The target was an SMI1/KNR4 family protein from an unclassified Pseudoalteromonas: MLKKIYENFWYKEEDEKLLGASVQSLQSFEEKTGIKLPVEFKHLYTLSDGGFVNLELNCDSEIAQTSVPAFSALSELNLSHYDSNTGFDYEAAGIPEGLIILGSHGHDFYALDYRGGKSDPKVVYGDGEDRVDVIANSFLEFILCLEQE

The starting binder was an 80-residue helical miniprotein: LSHEEQLEALLQRILKELDAYRYDLQRMSNELAAKFKRHMIHMIDRAIDAVKDPDKKALYLFMKAEVIRIYEEVMAEKAQ

The two are predicted to dock like this:
């Protein structure tokens, strides 16, 4: 059930209050980048504006060799072809244009893949070289693959 | 995969996770690094509780010890 997934997605220590992104900040991100974020992604970010992810992924991938432990705050998310304001060199990191990197672990990352359009992105895993593998056809599919134990 | 092949695959995954963890710790604030260590331990403890194979439990126990050791090593390096 999505409700249980939403409740367990973000790592929360005892008595910690998670601070979510505002609806307005999510709308501004979409306007700035020209893309539409998945509704489930936006809901998760209203619960917490990034943070450590509490669930391990069970989705198959030929190159997913690590679990990405954290998703970046909204203010740190960038479309990979997005300008030099971040100072991050996506080309030097081997990251193709059109991705929103959700989080990294070493050189590995998960991303929303907007190379096929401005909405309904796939979820991809990259190894920080030149390989990018689709691990879910939608963000909804991605979070449904999370182990519920 | 054979049992031995499964254990070798898990070990290689753990070693890669530990390398990535060290890389990330070196680039975090001390407060965030401490929380990351606690999160890693939380996830490893869940894996230990869920897995039934004693050989896999031993590998996760090894991973947990390494998470703690690497944290201390990186924090000491940062203090220099």
């Amino acid at each position: 059930m999505l409700k249980k997934i939403y409740e367990n997605f973000w790592y929360k220590e005892e008595d910690e209050k998670l601070l979510g992104a505002s609806v307005q900040s999510l709308q501004s991100f979409e306007e700035k980048t020209g893309i539409k974020l998945p509704v489930e992604f936006k809901h998760l970010y209203t619960l917490s504006d990034g943070g450590f992810v509490n669930l391990e992924l069970n989705c198959d991938s030929e190159i997913a060799q690590t679990s990405v432990p954290a998703f970046s705050a909204l203010s740190e998310l960038n479309l990979s072809h997005y300008d030099s304001n971040t100072g991050f060199d996506y080309e030097a990191a081997g990251i193709p244009e059109g991705l929103i990197i959700l989080g990294s672990h070493g050189h590995d990352f998960y991303a929303l893949d907007y190379r096929g359009g401005k909405s309904d992105p796939k979820v991809v895993y990259g190894d920080g070289e030149d390989r990018v593998d689709v691990i879910a056809n939608s963000f909804l599919e991605f979070i449904l693959c999370l182990e519920q134990e | 995969l054979s049992h031995e092949e499964q254990l070798e695959a898990l070990l290689q995954r753990i070693l890669k996770e530990l390398d990535a963890y060290r890389y990330d710790l070196q680039r975090m604030s001390n407060e965030l690094a401490a929380k990351f260590k606690r999160h890693m331990i939380h996830m490893i403890d869940r894996a230990i509780d869920a897995v039934k194979d004693p050989d896999k439990k031993a590998l996760y126990l090894f991973m947990k010890a390494e998470v703690i050791r690497i944290y201390e090593e990186v924090m000491a390096e940062k203090a220099q």

The site had two neighbouring patches. The binder's first helix lay along the target's Gln65–Ser67 loop and its His105–His107 segment. The second helix covered the target's aromatic Tyr11 and Phe52, the acidic Glu13 and Glu16, and the loop from Val53 to Glu56.

All structures and effects on binding described here came from computational prediction, not from laboratory measurement. Each trial made one or more swaps in the template, meaning the best design up to that point.

## Trial 1: position 38

R38Y had a strongly negative predicted effect. The binder's Arg38, on the second helix, had formed a salt bridge with target Glu13, and with tyrosine there the complex could not be modelled reliably. Losing a positive charge opposite this acidic residue was the likely cause.

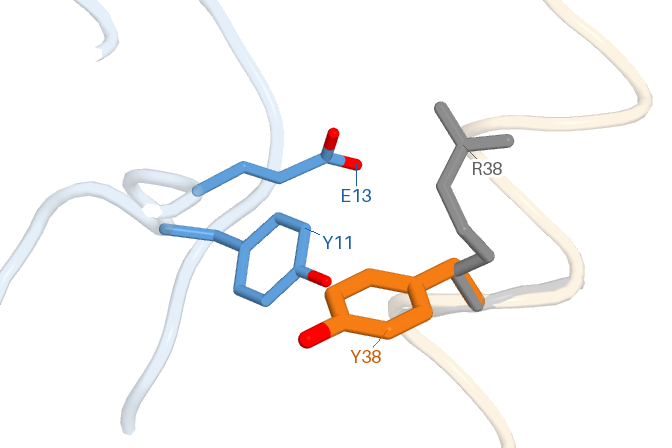
R38Y overlaid on the template's pose near target Tyr11 and Glu13, with the old side chain gray, the new one orange and target residues blue. The close-ups each come from a single predicted structure, whose polar contacts are dashed; some don't hold up in repeat predictions, and the text doesn't count them.

## Trial 2: position 20

With A20T, computed binding went down sharply. Ala20, on the binder's first helix, had rested against target His105, whereas the variant found no dependable placement. Threonine branches close to the backbone and suits helices less well than alanine, so crowding or helix strain may have been responsible.

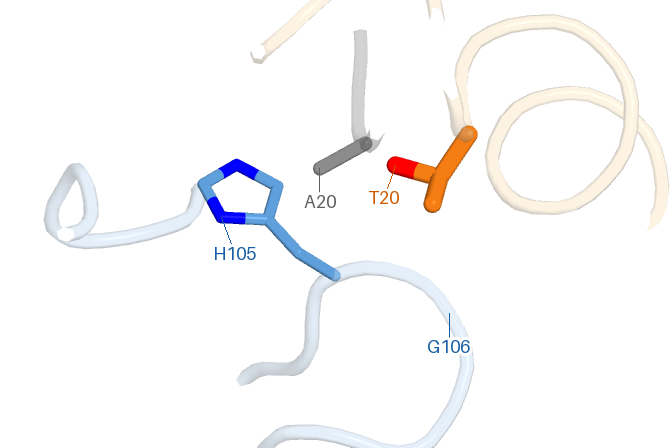
A20T beside target His105 and Gly106.

## Trial 3: positions 13 and 16

The predicted effect of R13E+K16Q was negative. On the binder's first helix, Arg13 had touched target Thr66 and hydrogen-bonded to Ser67, while Lys16 lay against target Gln65 and Thr66. Neither replacement kept a lasting contact, although binder Glu17 settled against target His105. Shorter reach and lost positive charge were both plausible causes, and the two swaps could not be judged separately.

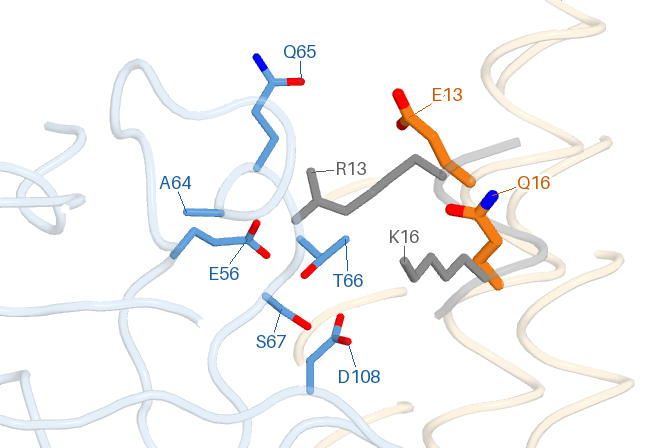
R13E+K16Q with target Glu56, Ala64 to Ser67, and Asp108.

## Trial 4: positions 36 and 46

F36R+R46L sent computed binding far down. On the binder's second helix, Phe36 had nestled against target Phe52 and Pro69, and Arg46 had hydrogen-bonded to the backbone of target Asn54. The variant, which had no credible docked structure, put a charge in a nonpolar contact and removed a hydrogen-bond donor. Either change could have been enough.

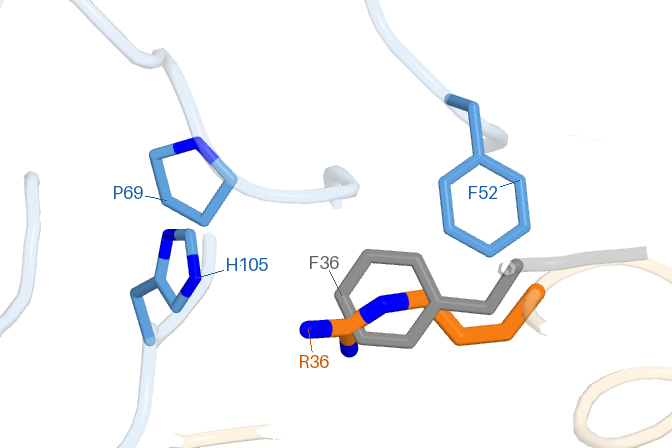
F36R near target Phe52, Pro69 and His105.

## Trial 5: position 35

For K35E, the predicted effect was large and negative. The binder's Lys35 had used both parts of its side chain, lying along target Tyr11, Glu13 and Phe52 while its charged tip paired with target Glu16. The model could not place the variant with any certainty, probably because the new carboxylate was repelled by the two target glutamates.

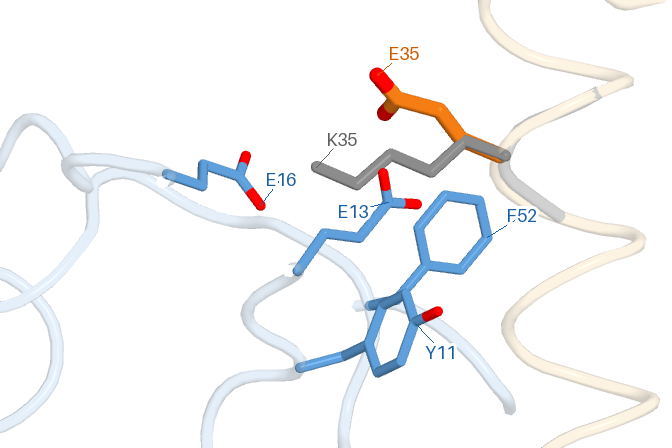
K35E overlaid on the template's pose, with target Tyr11, Glu13, Glu16 and Phe52.

## Trial 6: position 46

Computed binding went down steeply with R46L alone. Leucine could not replace the hydrogen bond from binder Arg46 to the backbone of target Asn54, and no reliable complex emerged. This swap was therefore sufficient to account for trial 4, leaving the effect of F36R unknown.

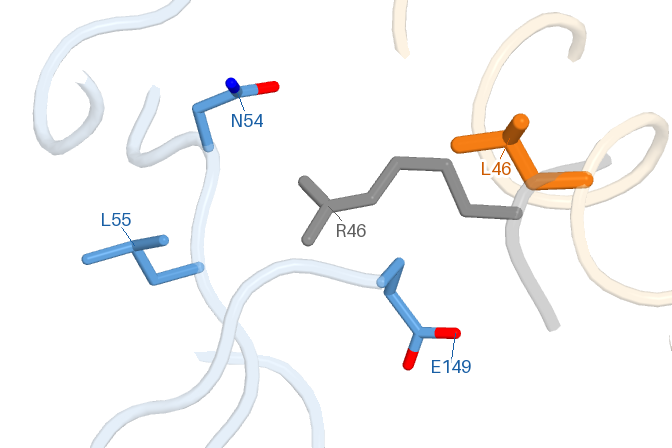
R46L near target Asn54, Leu55 and Glu149.

## Trial 7: positions 21 and 46

Y21W+R46Q also had a strongly negative predicted effect. Tyr21, on the binder's first helix, had only grazed target His105, and the variant's position on the target was uncertain. Glutamine can donate hydrogen bonds but is shorter than arginine and neutral, so it may have failed to hold target Asn54. The bulkier tryptophan could also have contributed.

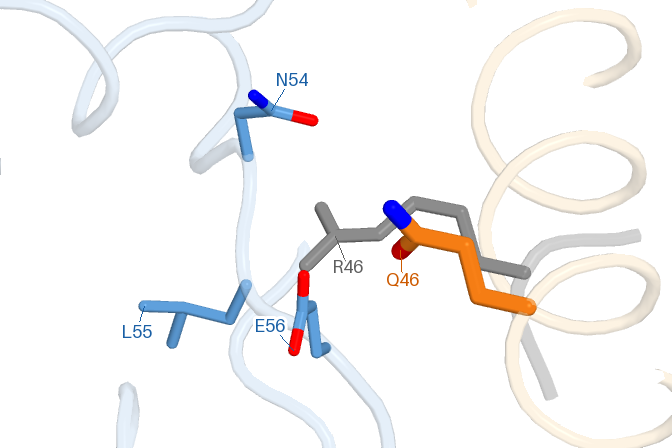
R46Q near target Asn54, Leu55 and Glu56.

## Trial 8: position 39

Under H39I, computed binding went down. The binder's His39 had fitted against target Tyr11, Phe52 and Pro69 and hydrogen-bonded to the backbone of Val53. Isoleucine kept the aromatic neighbours and met target Val68, but lacked the hydrogen bond. The binder shifted: its Phe36 moved from target Pro69 to Val68, its Lys35 left target Tyr11, and its Met43 left target Asn54. Histidine's flat, polar ring apparently helped to set the helix in place.

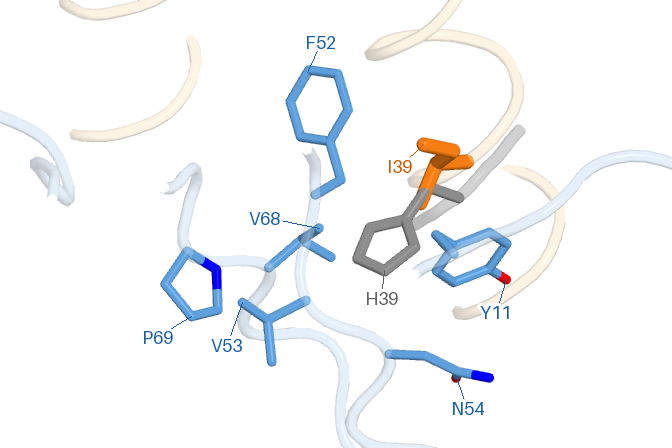
H39I among target Tyr11, Phe52, Val53, Asn54, Val68 and Pro69.

## Trial 9: positions 32 and 46

L32H+R46K gave a negative predicted effect. Leu32, on the binder's second helix, had leaned on target Phe52, which histidine only brushed. Binder Lys46 lost the bond to the target's Asn54 backbone and made only faint contact with target Glu149. Positive charge alone thus seemed insufficient to reproduce arginine's contact, though either swap could have caused the decline.

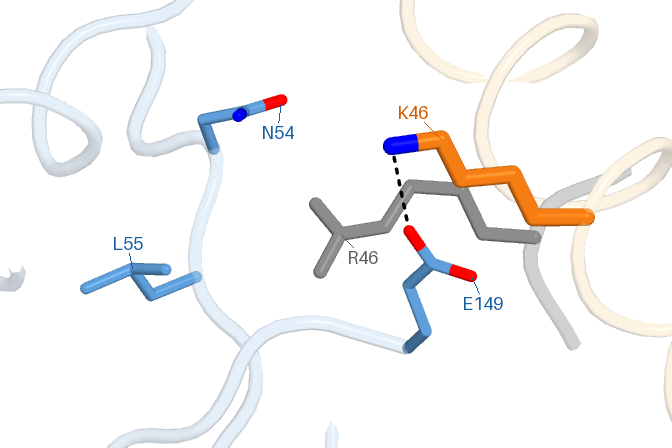
R46K near target Asn54, Leu55 and Glu149.

## Trial 10: positions 16 and 20

Computed binding went down by a wide margin with K16Y+A20H. Rings replaced the binder's flexible Lys16, against target Gln65 and Thr66, and its small Ala20, against target His105. No trustworthy arrangement was found. Crowding at position 20 would agree with trial 2, but the tyrosine's share was unresolved.

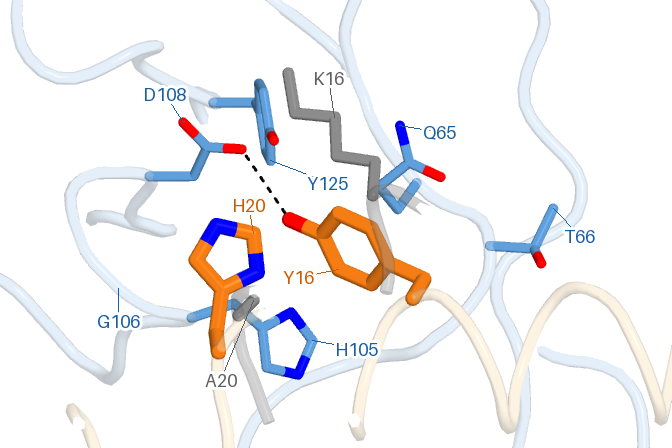
K16Y+A20H with target Gln65, Thr66, His105, Gly106, Asp108 and Tyr125.

## Trial 11: position 20

The predicted effect of A20Y was heavily negative. Once more, the close fit of binder Ala20 against target His105 gave way to an ill-defined complex. Since tyrosine and threonine had each done this alone, the simplest inference was that the position had little room beyond a methyl group.

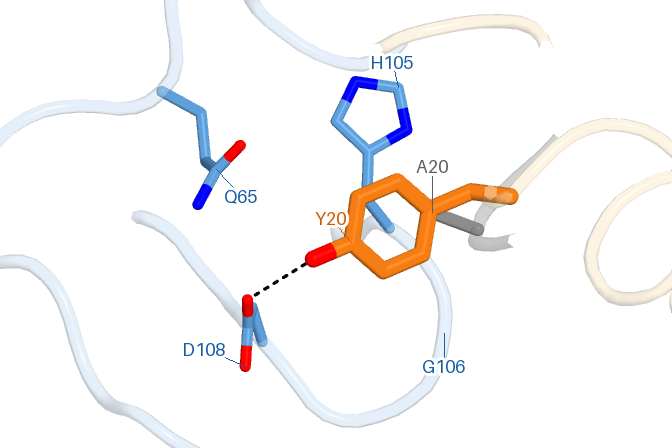
A20Y near target Gln65, His105, Gly106 and Asp108.

## Trial 12: position 40

With M40K, computed binding went up. Met40, on the binder's second helix, had made no persistent contact, whereas lysine hydrogen-bonded to target Ser67 and His105. An amino group on a long tether probably suited these polar residues better than methionine's thioether. Elsewhere, binder Arg13 gained a hydrogen bond to the backbone of target Ala64, and binder Phe36 traded target Pro69 for His105. This variant became the template.

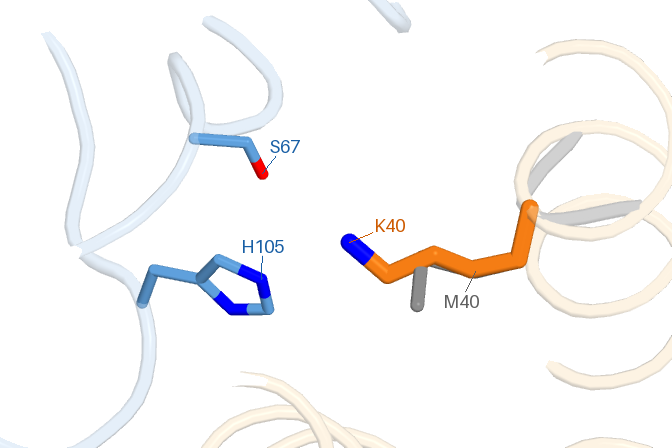
M40K with target Ser67 and His105.

## Trial 13: positions 17 and 43

E17N+M43N had a large negative predicted effect. The binder's Glu17 had hydrogen-bonded to target His105 and to both the side chain and backbone of Ser67, but asparagine retained only His105. Binder Met43 had stretched along target Asn54, Leu55 and Glu56, while its replacement merely skimmed Asn54. Binder Arg13 also lost target Ala64, and binder Lys16 lost target Gln65 and Thr66. Both new side chains were probably too short, though their separate costs were unknown.

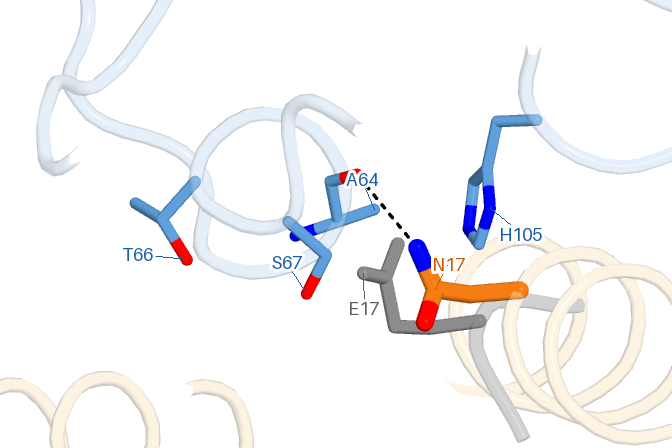
E17N with target Ala64, Thr66, Ser67 and His105.

## Trial 14: positions 32 and 36

The predicted effect of L32Y+F36M was positive. Both binder positions touched target Phe52 before and after, and Met36 gave up the contact Phe36 had made with target His105. The contacts did not explain the gain. A ring at 32 and a flexible chain at 36 may have fitted Phe52 better, but neither swap was tested alone. Both joined Lys40 in the template.

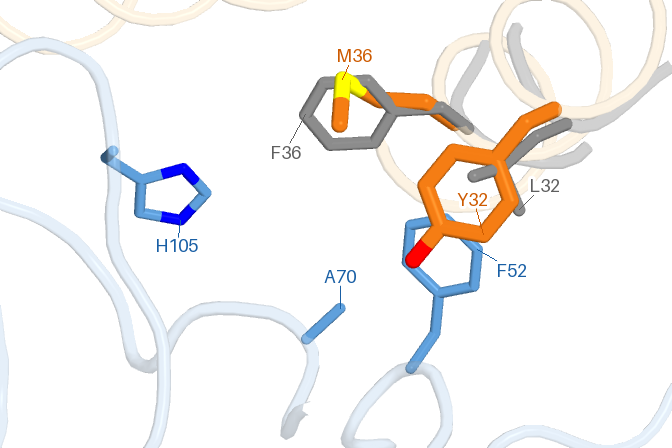
L32Y+F36M with target Phe52, Ala70 and His105.

## Trial 15: position 61

L61Q left computed binding essentially unchanged. Position 61 lay on the binder's third helix, where neither leucine nor glutamine engaged the target, which probably explained the indifference. The swap was not kept.

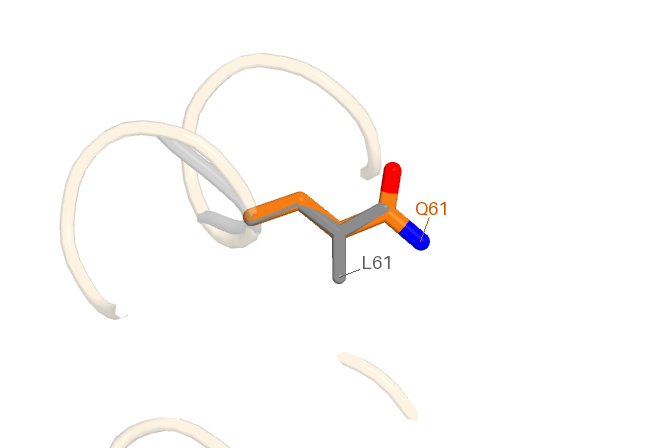
L61Q, with no target residue close enough to be drawn.

## Trial 16: position 50

For A50R, the predicted effect was neutral. Ala50, on the binder's second helix, had hardly reached target Glu149. Arginine formed a salt bridge with target Glu56, but binder Arg46 lost its contact with target Gln148. The gain and loss may have cancelled, and the template stayed as it was.

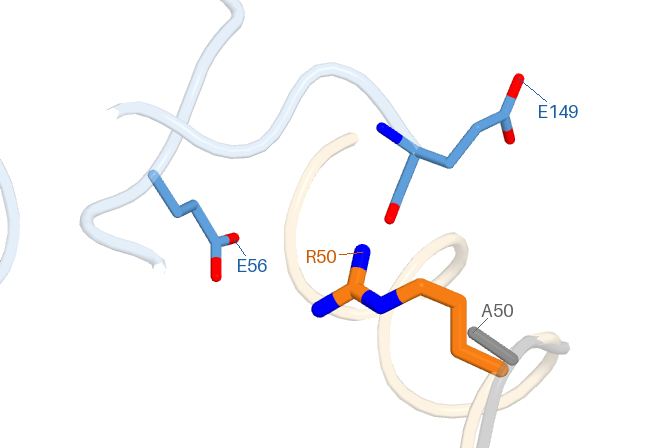
A50R with target Glu56 and Glu149.

## The final design

The best design carried L32Y+F36M+M40K: LSHEEQLEALLQRILKELDAYRYDLQRMSNEYAAKMKRHKIHMIDRAIDAVKDPDKKALYLFMKAEVIRIYEEVMAEKAQ

Its computed binding was far above that of the starting binder, and its interface was predicted with confidence. The hydrogen bonds first seen for binder Lys40 were not among its steady contacts, so that residue's lasting role was uncertain.

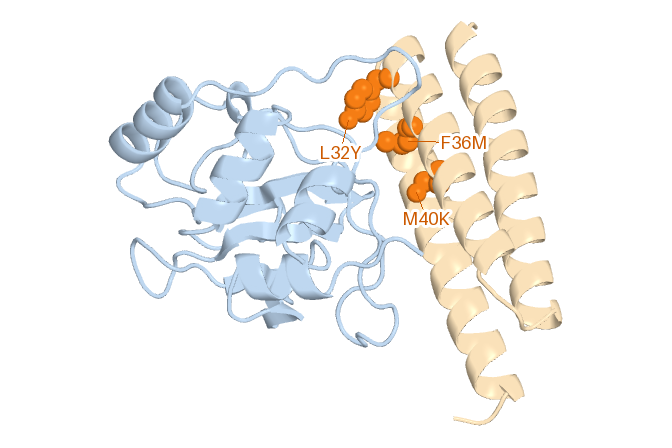
The final complex, with the target pale blue, the binder pale orange and the side chains that differ from the start as orange spheres.

## What the target wanted

On the binder's second helix, the predictions favored positive charges at 35 and 38, facing target Glu16 and Glu13. They favored histidine at 39 and arginine at 46, which bonded to the target backbone at Val53 and Asn54. Target Phe52 was best served by the pair Tyr32 and Met36, and lysine was preferred to methionine at binder position 40.

On the first helix, the predictions favored a small residue at 20, against target His105. Paired swaps also suggested keeping the long side chains of binder Arg13, Lys16 and Glu17 along the target's Ala64–Ser67 loop, and Met43 of the second helix along target Asn54–Glu56.

The changes to avoid were added bulk at binder position 20, loss of positive charge opposite the acidic patch, and nonpolar replacements for the residues that bonded to the target's backbone. Neither a peripheral salt bridge nor a swap away from the interface brought a predicted gain.